The binder, an antibody Fv, covers a patch of strands and adjoining loops on large ribosomal subunit protein eL33 from the TACK group. On this surface, hydrophobic side chains lie beside charged ones. All structures and binding outcomes here come from prediction, and none is measured.

Target sequence: MEGWIVSFRRGMNKYYPRQVILSLDGVTYKDAVKVIGRKVLWVHPETGEKFVGKIVRMHGRRGHVLAYFKRHLPGQAVGTKVKIV

Starting binder: VH: EVQLVESGGGLVQPGGSLRLSCAASGFTFSTFAMNWVRQAPGKGLEWVGEINDEDEGYTTHYAESVKGRFTISRDDSKNSLYLQMNSLKTEDTAVYYCARAFMGTDNDRWVISGFAPWGQGTTVTVSS VL: DIVMTQTPLSLSVTPGQPASISCKSSQSLVLSSGLILLNWVLQKPGQSPQRLIYELSKRSSGVPDRFSGSGSGTDFTLKISRVEAEDVGVYYCMQTKNYATFGQGTKLEIK

Predicted structure:
Amino acid sequence: MEGWIVSFRRGMNKYYPRQVILSLDGVTYKDAVKVIGRKVLWVHPETGEKFVGKIVRMHGRRGHVLAYFKRHLPGQAVGTKVKIV
Amino acid sequence: EVQLVESGGGLVQPGGSLRLSCAASGFTFSTFAMNWVRQAPGKGLEWVGEINDEDEGYTTHYAESVKGRFTISRDDSKNSLYLQMNSLKTEDTAVYYCARAFMGTDNDRWVISGFAPWGQGTTVTVSS
Amino acid sequence: DIVMTQTPLSLSVTPGQPASISCKSSQSLVLSSGLILLNWVLQKPGQSPQRLIYELSKRSSGVPDRFSGSGSGTDFTLKISRVEAEDVGVYYCMQTKNYATFGQGTKLEIK
Repeated sequence: MEGWIVSFRRGMNKYYPRQVILSLDGVTYKDAVKVIGRKVLWVHPETGEKFVGKIVRMHGRRGHVLAYFKRHLPGQAVGTKVKIV
Repeated sequence: EVQLVESGGGLVQPGGSLRLSCAASGFTFSTFAMNWVRQAPGKGLEWVGEINDEDEGYTTHYAESVKGRFTISRDDSKNSLYLQMNSLKTEDTAVYYCARAFMGTDNDRWVISGFAPWGQGTTVTVSS
Repeated sequence: DIVMTQTPLSLSVTPGQPASISCKSSQSLVLSSGLILLNWVLQKPGQSPQRLIYELSKRSSGVPDRFSGSGSGTDFTLKISRVEAEDVGVYYCMQTKNYATFGQGTKLEIK
């Protein structure tokens, strides 16, 4: 399953560089609940560095999800693809 | 600037031992699998082995030609990769390169898509 | 081990002419996703190896578009549409599906 990094999470005057909002390819709100707890894999397209995250909850009403990564993602991750395991 | 710098090469007699180092800078060393590749004089490239990162348990794998004689290790706190070479043979004479794995994904798992960058190499000569 | 076999082992080309290097693997390099783990590595005279192409056809940063990689599960080709003087060196194919193994290398010279 694939998805896209839409943005970093922001809120309450905070910036969360390890937390990203994902759009999931071909997944409705109803089906997106089923991916909570799954791993998210991202590879930096320039360096080949691997990053691992986990889907933790739904975000909003459009079937987006919030994922937590173990390490800070660079800003260029926004608008790129991820793999959901 | 990303750099890999090998050191520790030299002249050694058959049956001897030598330890190579690869100093890494300009990137997060601890998140990459690392590799050793060698090139005998006038010959092609030969993969020697790999060491994975902490997330993969620092597992190592070796070419059959060096298995049991060579040991790859790393120290992430020093951004350093090592190759311990024991029971050296004349056919181990080569330039030794360290190389950083470039990752990709195959469905739900990590794979190695290639090596970038490579270091400049260090020369090992095994001769009586 | 997956054995990689290159042809030709040596190639002499007039500047401006095309060049083609063939590589064959003893086993398929295709993964379950369809990803193909075939690389081309260039070693210029007196230099360390550098990645040229990865995942069959993706050019590394800074590699001119006159270099192209193609192929199928066991048969692969590197093409240079117009050879230039700076292309001199030894070209290796490399698989990373099962650890890593290299072809014998193809030495490219300018005629």

Numbering is sequential along each chain, with no antibody scheme applied. The target's strands present L41, V43 and V52, while its loop from P45 to T47 leads into G48, E49 and K50. The binder meets this patch through VH: CDR-H1 lies against target E49 and R71, CDR-H2 faces K50, and CDR-H3 spans the loop and the hydrophobic residues. Each trial mutates the parent sequence, meaning the best design so far, and is compared with it.

## Trial 1: VH F102V

According to the prediction, VH F102V makes the binder far worse at holding the target. In the parent sequence, this CDR-H3 phenylalanine rests against target E46, T47 and G48, whereas the variant has no reliable bound position. Valine is probably too short to cover the loop as the flat ring does.

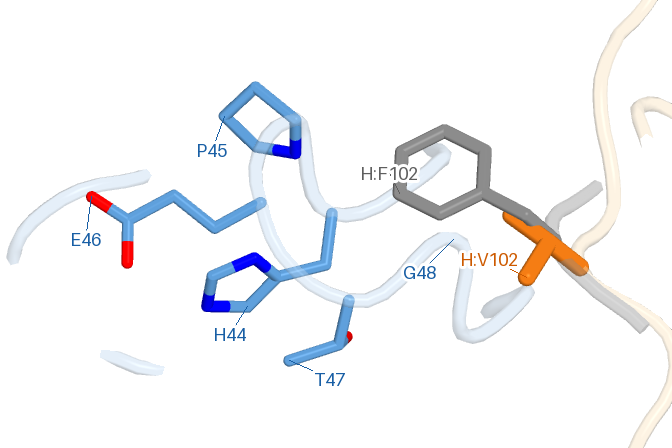
VH F102V beside target E46, T47 and G48, with the old side chain gray, the new one orange and target residues blue. These views use one predicted model apiece and draw its polar contacts as dashes; the text counts only contacts that most of the models share.

## Trial 2: VH T28Y

Following VH T28Y, the target is expected to be bound about as well as by the parent sequence. The CDR-H1 threonine only grazes target E49, while tyrosine lies against target R71. Aromatic rings often pair well with arginine, but this contact brings no evident gain and the mutation is not kept.

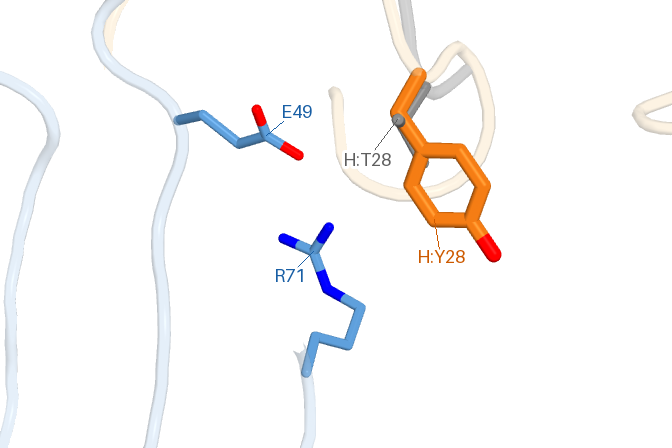
VH T28Y with target E49 and R71.

## Trial 3: VH D53W

With VH D53W, predicted affinity for the target falls sharply. The CDR-H2 aspartate forms a salt bridge with target K50, and the tryptophan variant cannot be placed with confidence. Losing the negative charge, adding a bulky ring, or both could account for this.

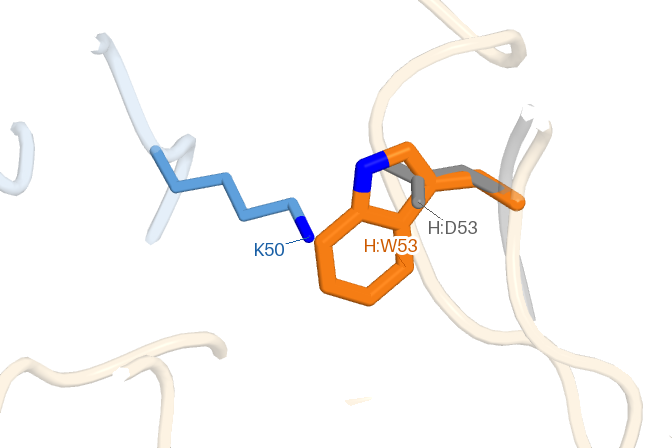
VH D53W, laid onto the parent pose, with target K50.

## Trial 4: VH F32N

The VH F32N variant is predicted to bind far less tightly than the parent sequence. The CDR-H1 ring covers target G48 and E49, and no dependable complex emerges with asparagine. Glycine leaves its backbone open to a flat partner, a role that a small polar amide probably fills poorly.

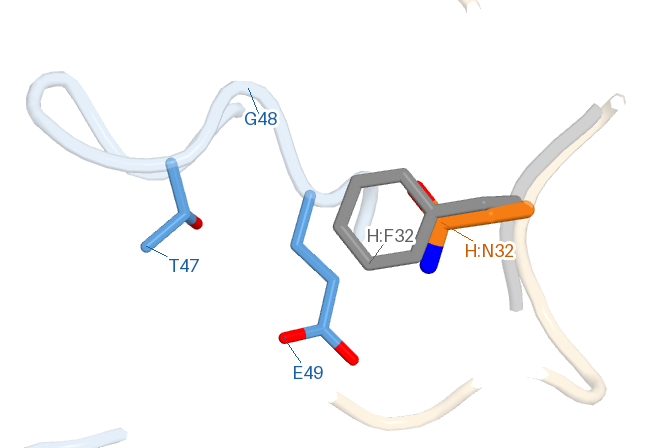
VH F32N, laid onto the parent pose, with target T47, G48 and E49.

## Trial 5: VH G104V/D108V

The binder with VH G104V/D108V is expected to bind far less avidly than the parent sequence. In the original CDR-H3, G104 brushes target V43 and D108 sits against target V85. The variant's placement is uncertain. Valine might restrict the backbone at VH 104 or remove useful polarity at VH 108, but the effects cannot be separated.

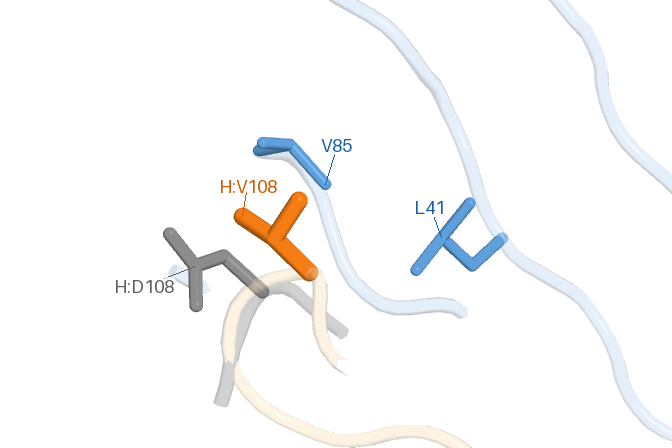
VH D108V, laid onto the parent pose, with target L41 and V85.

## Trial 6: VH F102Y/W110Y

Between the parent sequence and the VH F102Y/W110Y variant, the better predicted binder is by far the parent. VH F102 covers target E46 to G48, and W110, also in CDR-H3, nestles against target L41, V43, K50 and V52. Both positions stay aromatic, yet no convincing complex results. Burying a hydroxyl at either site may be costly.

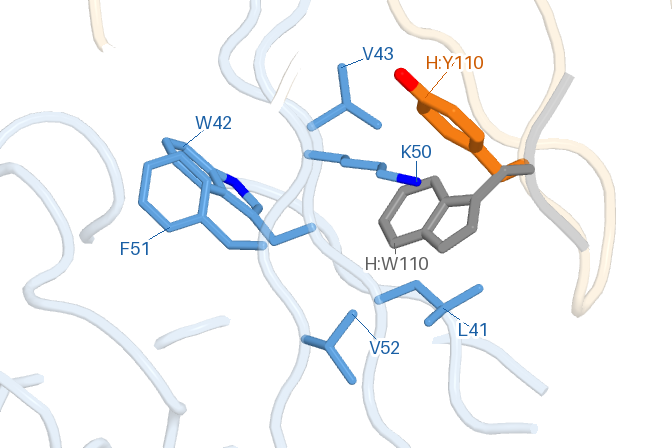
VH W110Y, laid onto the parent pose, with target L41, V43, K50 and V52.

## Trial 7: VH T31V/F102N

In the prediction, VH T31V/F102N greatly weakens the binder's hold on the target. T31 in CDR-H1 hydrogen bonds to target E49 and leans on R71, while the variant has no trustworthy placement. Valine lacks the threonine hydroxyl, and asparagine takes the ring off the target loop. Given trial 1, losing that ring might be enough on its own.

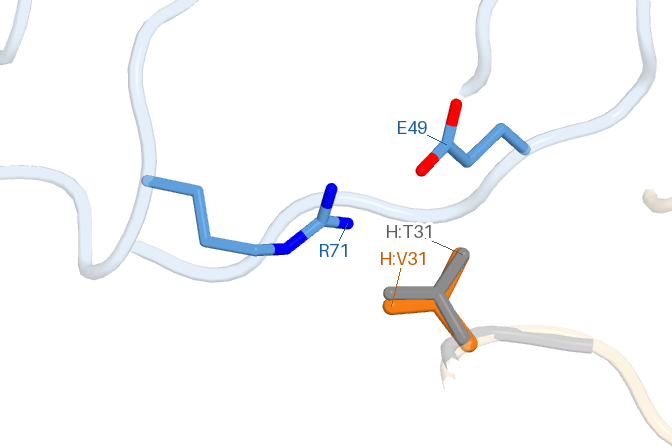
VH T31V, laid onto the parent pose, with target E49 and R71.

## Trial 8: VH D108I

After VH D108I, the target is predicted to be bound far more weakly than by the parent sequence. The aspartate contacts target V85, so a hydrophobic replacement looks chemically reasonable, but no well-defined complex is obtained. The contact does not explain the loss; the position may need to stay polar.

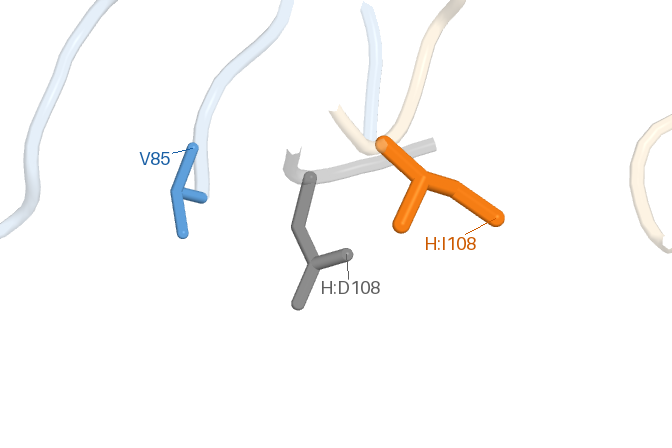
VH D108I, laid onto the parent pose, with target V85.

## Trial 9: VH F102M

With VH F102M, computed affinity drops steeply. The ring over target E46, T47 and G48 gives way to a flexible chain, and the binding arrangement becomes uncertain. Since valine also fares badly, hydrophobicity alone seems insufficient here, and the flat shape of phenylalanine probably matters.

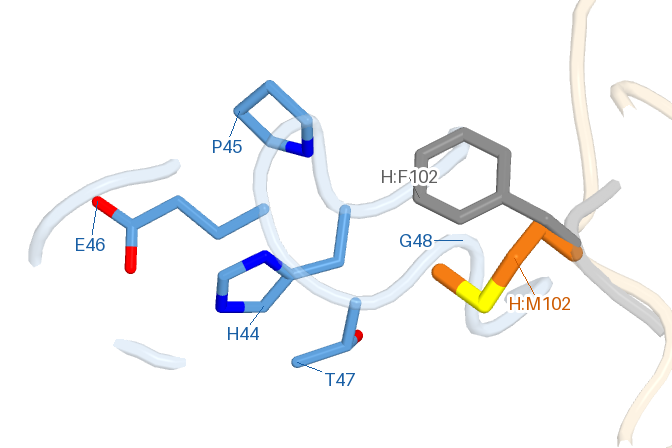
VH F102M, laid onto the parent pose, with target H44 to G48.

## Trial 10: VH M103Y/W110F

The VH M103Y/W110F variant is predicted to bind far more tightly than the parent sequence, and it becomes the new parent. Like methionine, VH Y103 makes a backbone-to-backbone hydrogen bond with target G48 and lies against G48 and K50, but it also reaches V43. VH F110 retains the tryptophan's contacts with target L41, V43, K50 and V52.

Elsewhere, VH T105 shifts from target L41 to K83, and VH E56 loses its salt bridge with target K50. The two new rings may fit the strand surface better together, although neither mutation can be credited alone.

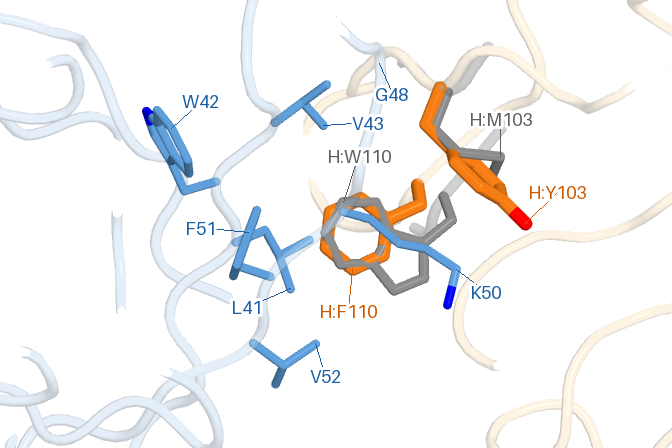
VH M103Y/W110F with target L41, V43, G48, K50 and V52.

## Trial 11: VH D55S/F110N

The binder with VH D55S/F110N is expected to bind much less avidly than the parent sequence. D55 in CDR-H2 only skims target K50 and K70, whereas VH F110 covers the hydrophobic patch. The variant cannot be positioned reliably. Loss of the ring is the likelier cause, though removing a negative charge near the lysines may contribute.

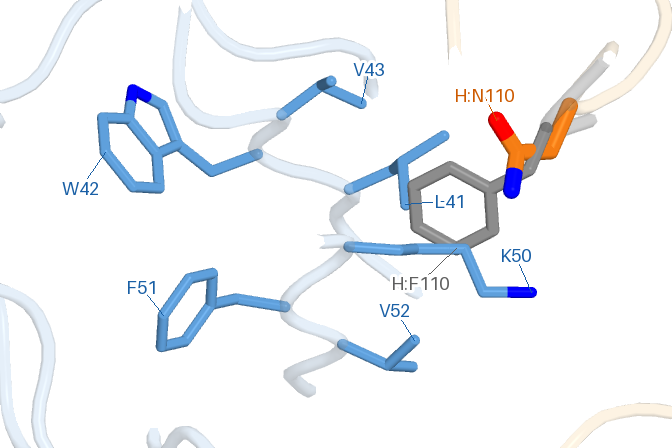
VH F110N with target L41, V43, K50 and V52.

## Trial 12: VH D108L/F110D

Of the parent sequence and the VH D108L/F110D variant, the parent is predicted to be much the better binder. VH D108 lightly touches target L41 and V85, and VH F110 sits on the hydrophobic strands; their replacements yield no credible complex. A carboxylate against target L41, V43 and V52 is probably unfavorable, and leucine repeats the loss of polarity in trial 8.

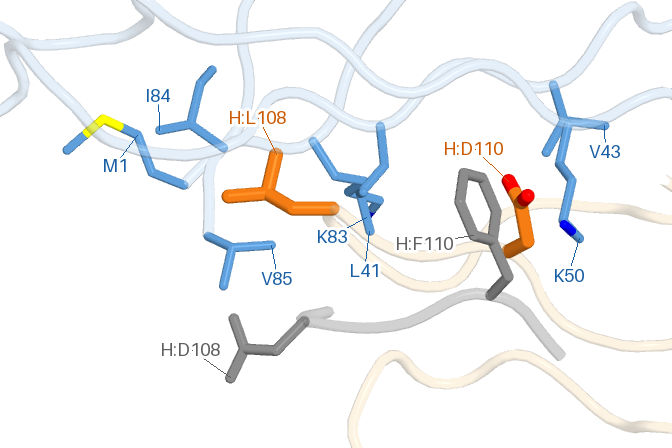
VH D108L/F110D, laid onto the parent pose, with target L41, V43, K50 and V85.

## Trial 13: VH F32L

According to the prediction, VH F32L makes the binder worse at holding the target. Leucine keeps the contact with target E49 but not that with G48. VH T31 also loses its hydrogen bond to target E49, while VH T28 gains one to target R71. An aliphatic side chain appears to replace the ring only in part.

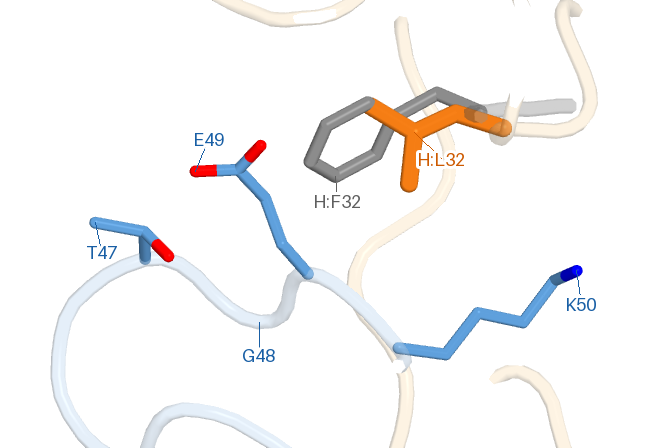
VH F32L with target T47, G48, E49 and K50.

## Trial 14: VH G104A/R109K

Following VH G104A/R109K, modelled binding is about the same as for the parent sequence, which is retained. Before and after, VH 104 has only a glancing contact with target V43, as does VH 109 with target L41. These conservative CDR-H3 changes seem to be tolerated because they alter little at the interface.

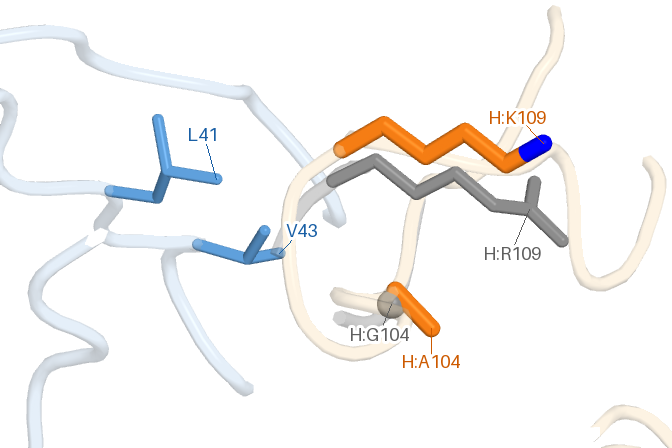
VH G104A/R109K with target L41 and V43.

## Trial 15: VH D108T

With VH D108T, predicted affinity improves, and the variant becomes the parent sequence. Threonine, like aspartate, only grazes target L41 and V85, so the contacts do not explain the gain. A small, neutral, polar residue may suit this site. That would fit the poor results with valine, isoleucine and leucine, although only isoleucine is tested alone, and in an earlier parent.

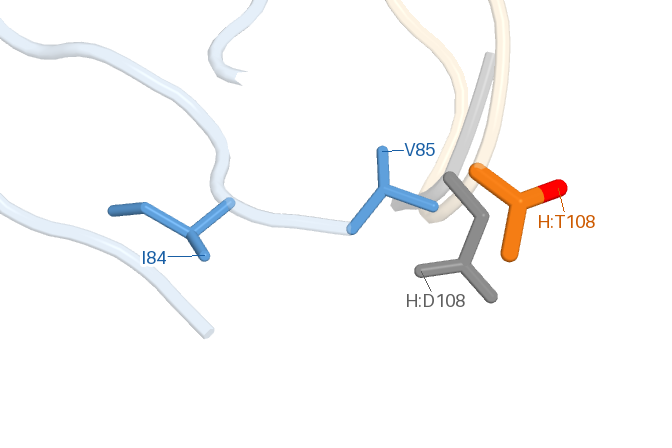
VH D108T with target I84 and V85.

## Trial 16: VH R100N/Y103H

The VH R100N/Y103H variant is predicted to bind less tightly than the parent sequence. R100 in CDR-H3 hydrogen bonds to the backbone of target T47, whereas the shorter asparagine makes no consistent contact. VH H103 keeps the backbone pairing with target G48 and the contacts with V43 and K50, but trades packing against G48 for another hydrogen bond to its backbone. VH F32 gains contact with target T47. Either the lost arginine or the smaller ring could be responsible.

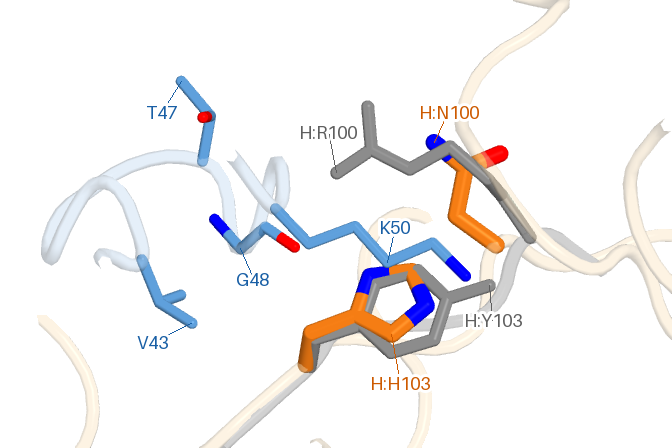
VH R100N/Y103H with target V43, T47, G48 and K50.

## Trial 17: VH R109K

The binder with VH R109K is expected to bind about as avidly as the parent sequence, and the mutation is not carried forward. Arginine and lysine both merely brush target L41, and both are positive. As in trial 14, they appear interchangeable here.

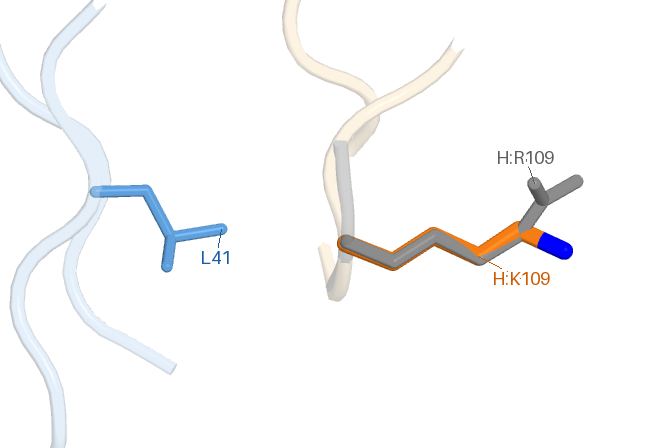
VH R109K with target L41.

## Trial 18: VH T28L

Between the parent sequence and the VH T28L variant, the prediction strongly favors the parent. Threonine makes marginal contact with target E49 and R71, while leucine settles against R71. Tyrosine meets the same residue without penalty in trial 2, on an earlier parent, so the contacts leave this loss unexplained.

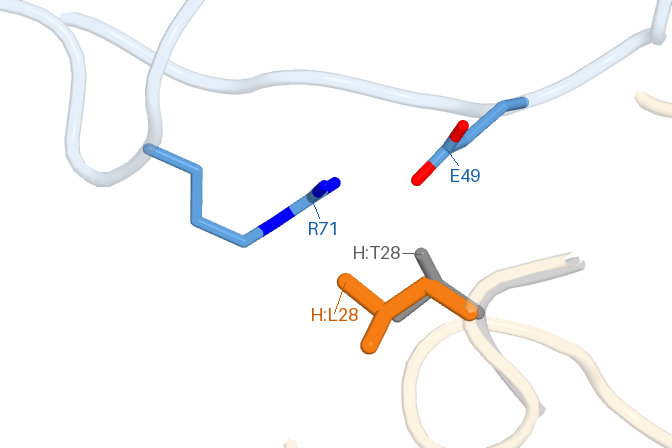
VH T28L with target E49 and R71.

## The best design and what the target favors

The best design carries VH M103Y/D108T/W110F with VL unchanged. It is predicted to bind far better than the starting binder, and its interface is modelled with confidence.

Final binder: VH: EVQLVESGGGLVQPGGSLRLSCAASGFTFSTFAMNWVRQAPGKGLEWVGEINDEDEGYTTHYAESVKGRFTISRDDSKNSLYLQMNSLKTEDTAVYYCARAFYGTDNTRFVISGFAPWGQGTTVTVSS VL: DIVMTQTPLSLSVTPGQPASISCKSSQSLVLSSGLILLNWVLQKPGQSPQRLIYELSKRSSGVPDRFSGSGSGTDFTLKISRVEAEDVGVYYCMQTKNYATFGQGTKLEIK

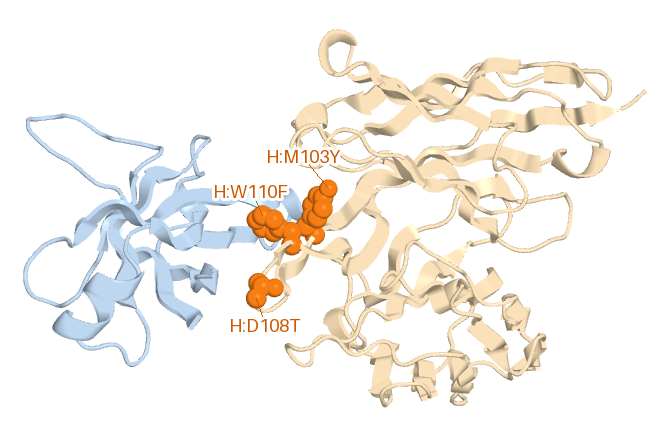
The whole final complex, with the target pale blue, the binder pale orange and side chains that differ from the start as orange spheres.

The predictions favor aromatic side chains spread across the target's strands and loop. Phenylalanine is preferred at VH 32, over target G48 and E49, and at VH 102, over E46 to G48. VH Y103 and F110 are favored as a pair: the tyrosine covers target V43, G48 and K50 and bonds backbone to backbone with G48, while the phenylalanine covers L41, V43 and K50 to V52.

Polar contacts surround these rings. The favored arrangement has an acidic VH D53 paired with target K50, VH T31 hydrogen bonded to target E49 and K50, and VH R100 reaching the backbone of target T47, though neither T31 nor R100 is mutated alone. VH T105 rests on target K83, and threonine is the best residue tried at VH 108.

The predictions argue against non-aromatic residues at VH 32 and 102, a bulky neutral residue at VH 53, purely hydrophobic ones at VH 108, and leucine at VH 28. Polar or charged residues at VH 110 also appear unfavorable, on evidence from paired mutations only. Conservative changes at VH 104 and 109 are tolerated but bring no predicted gain.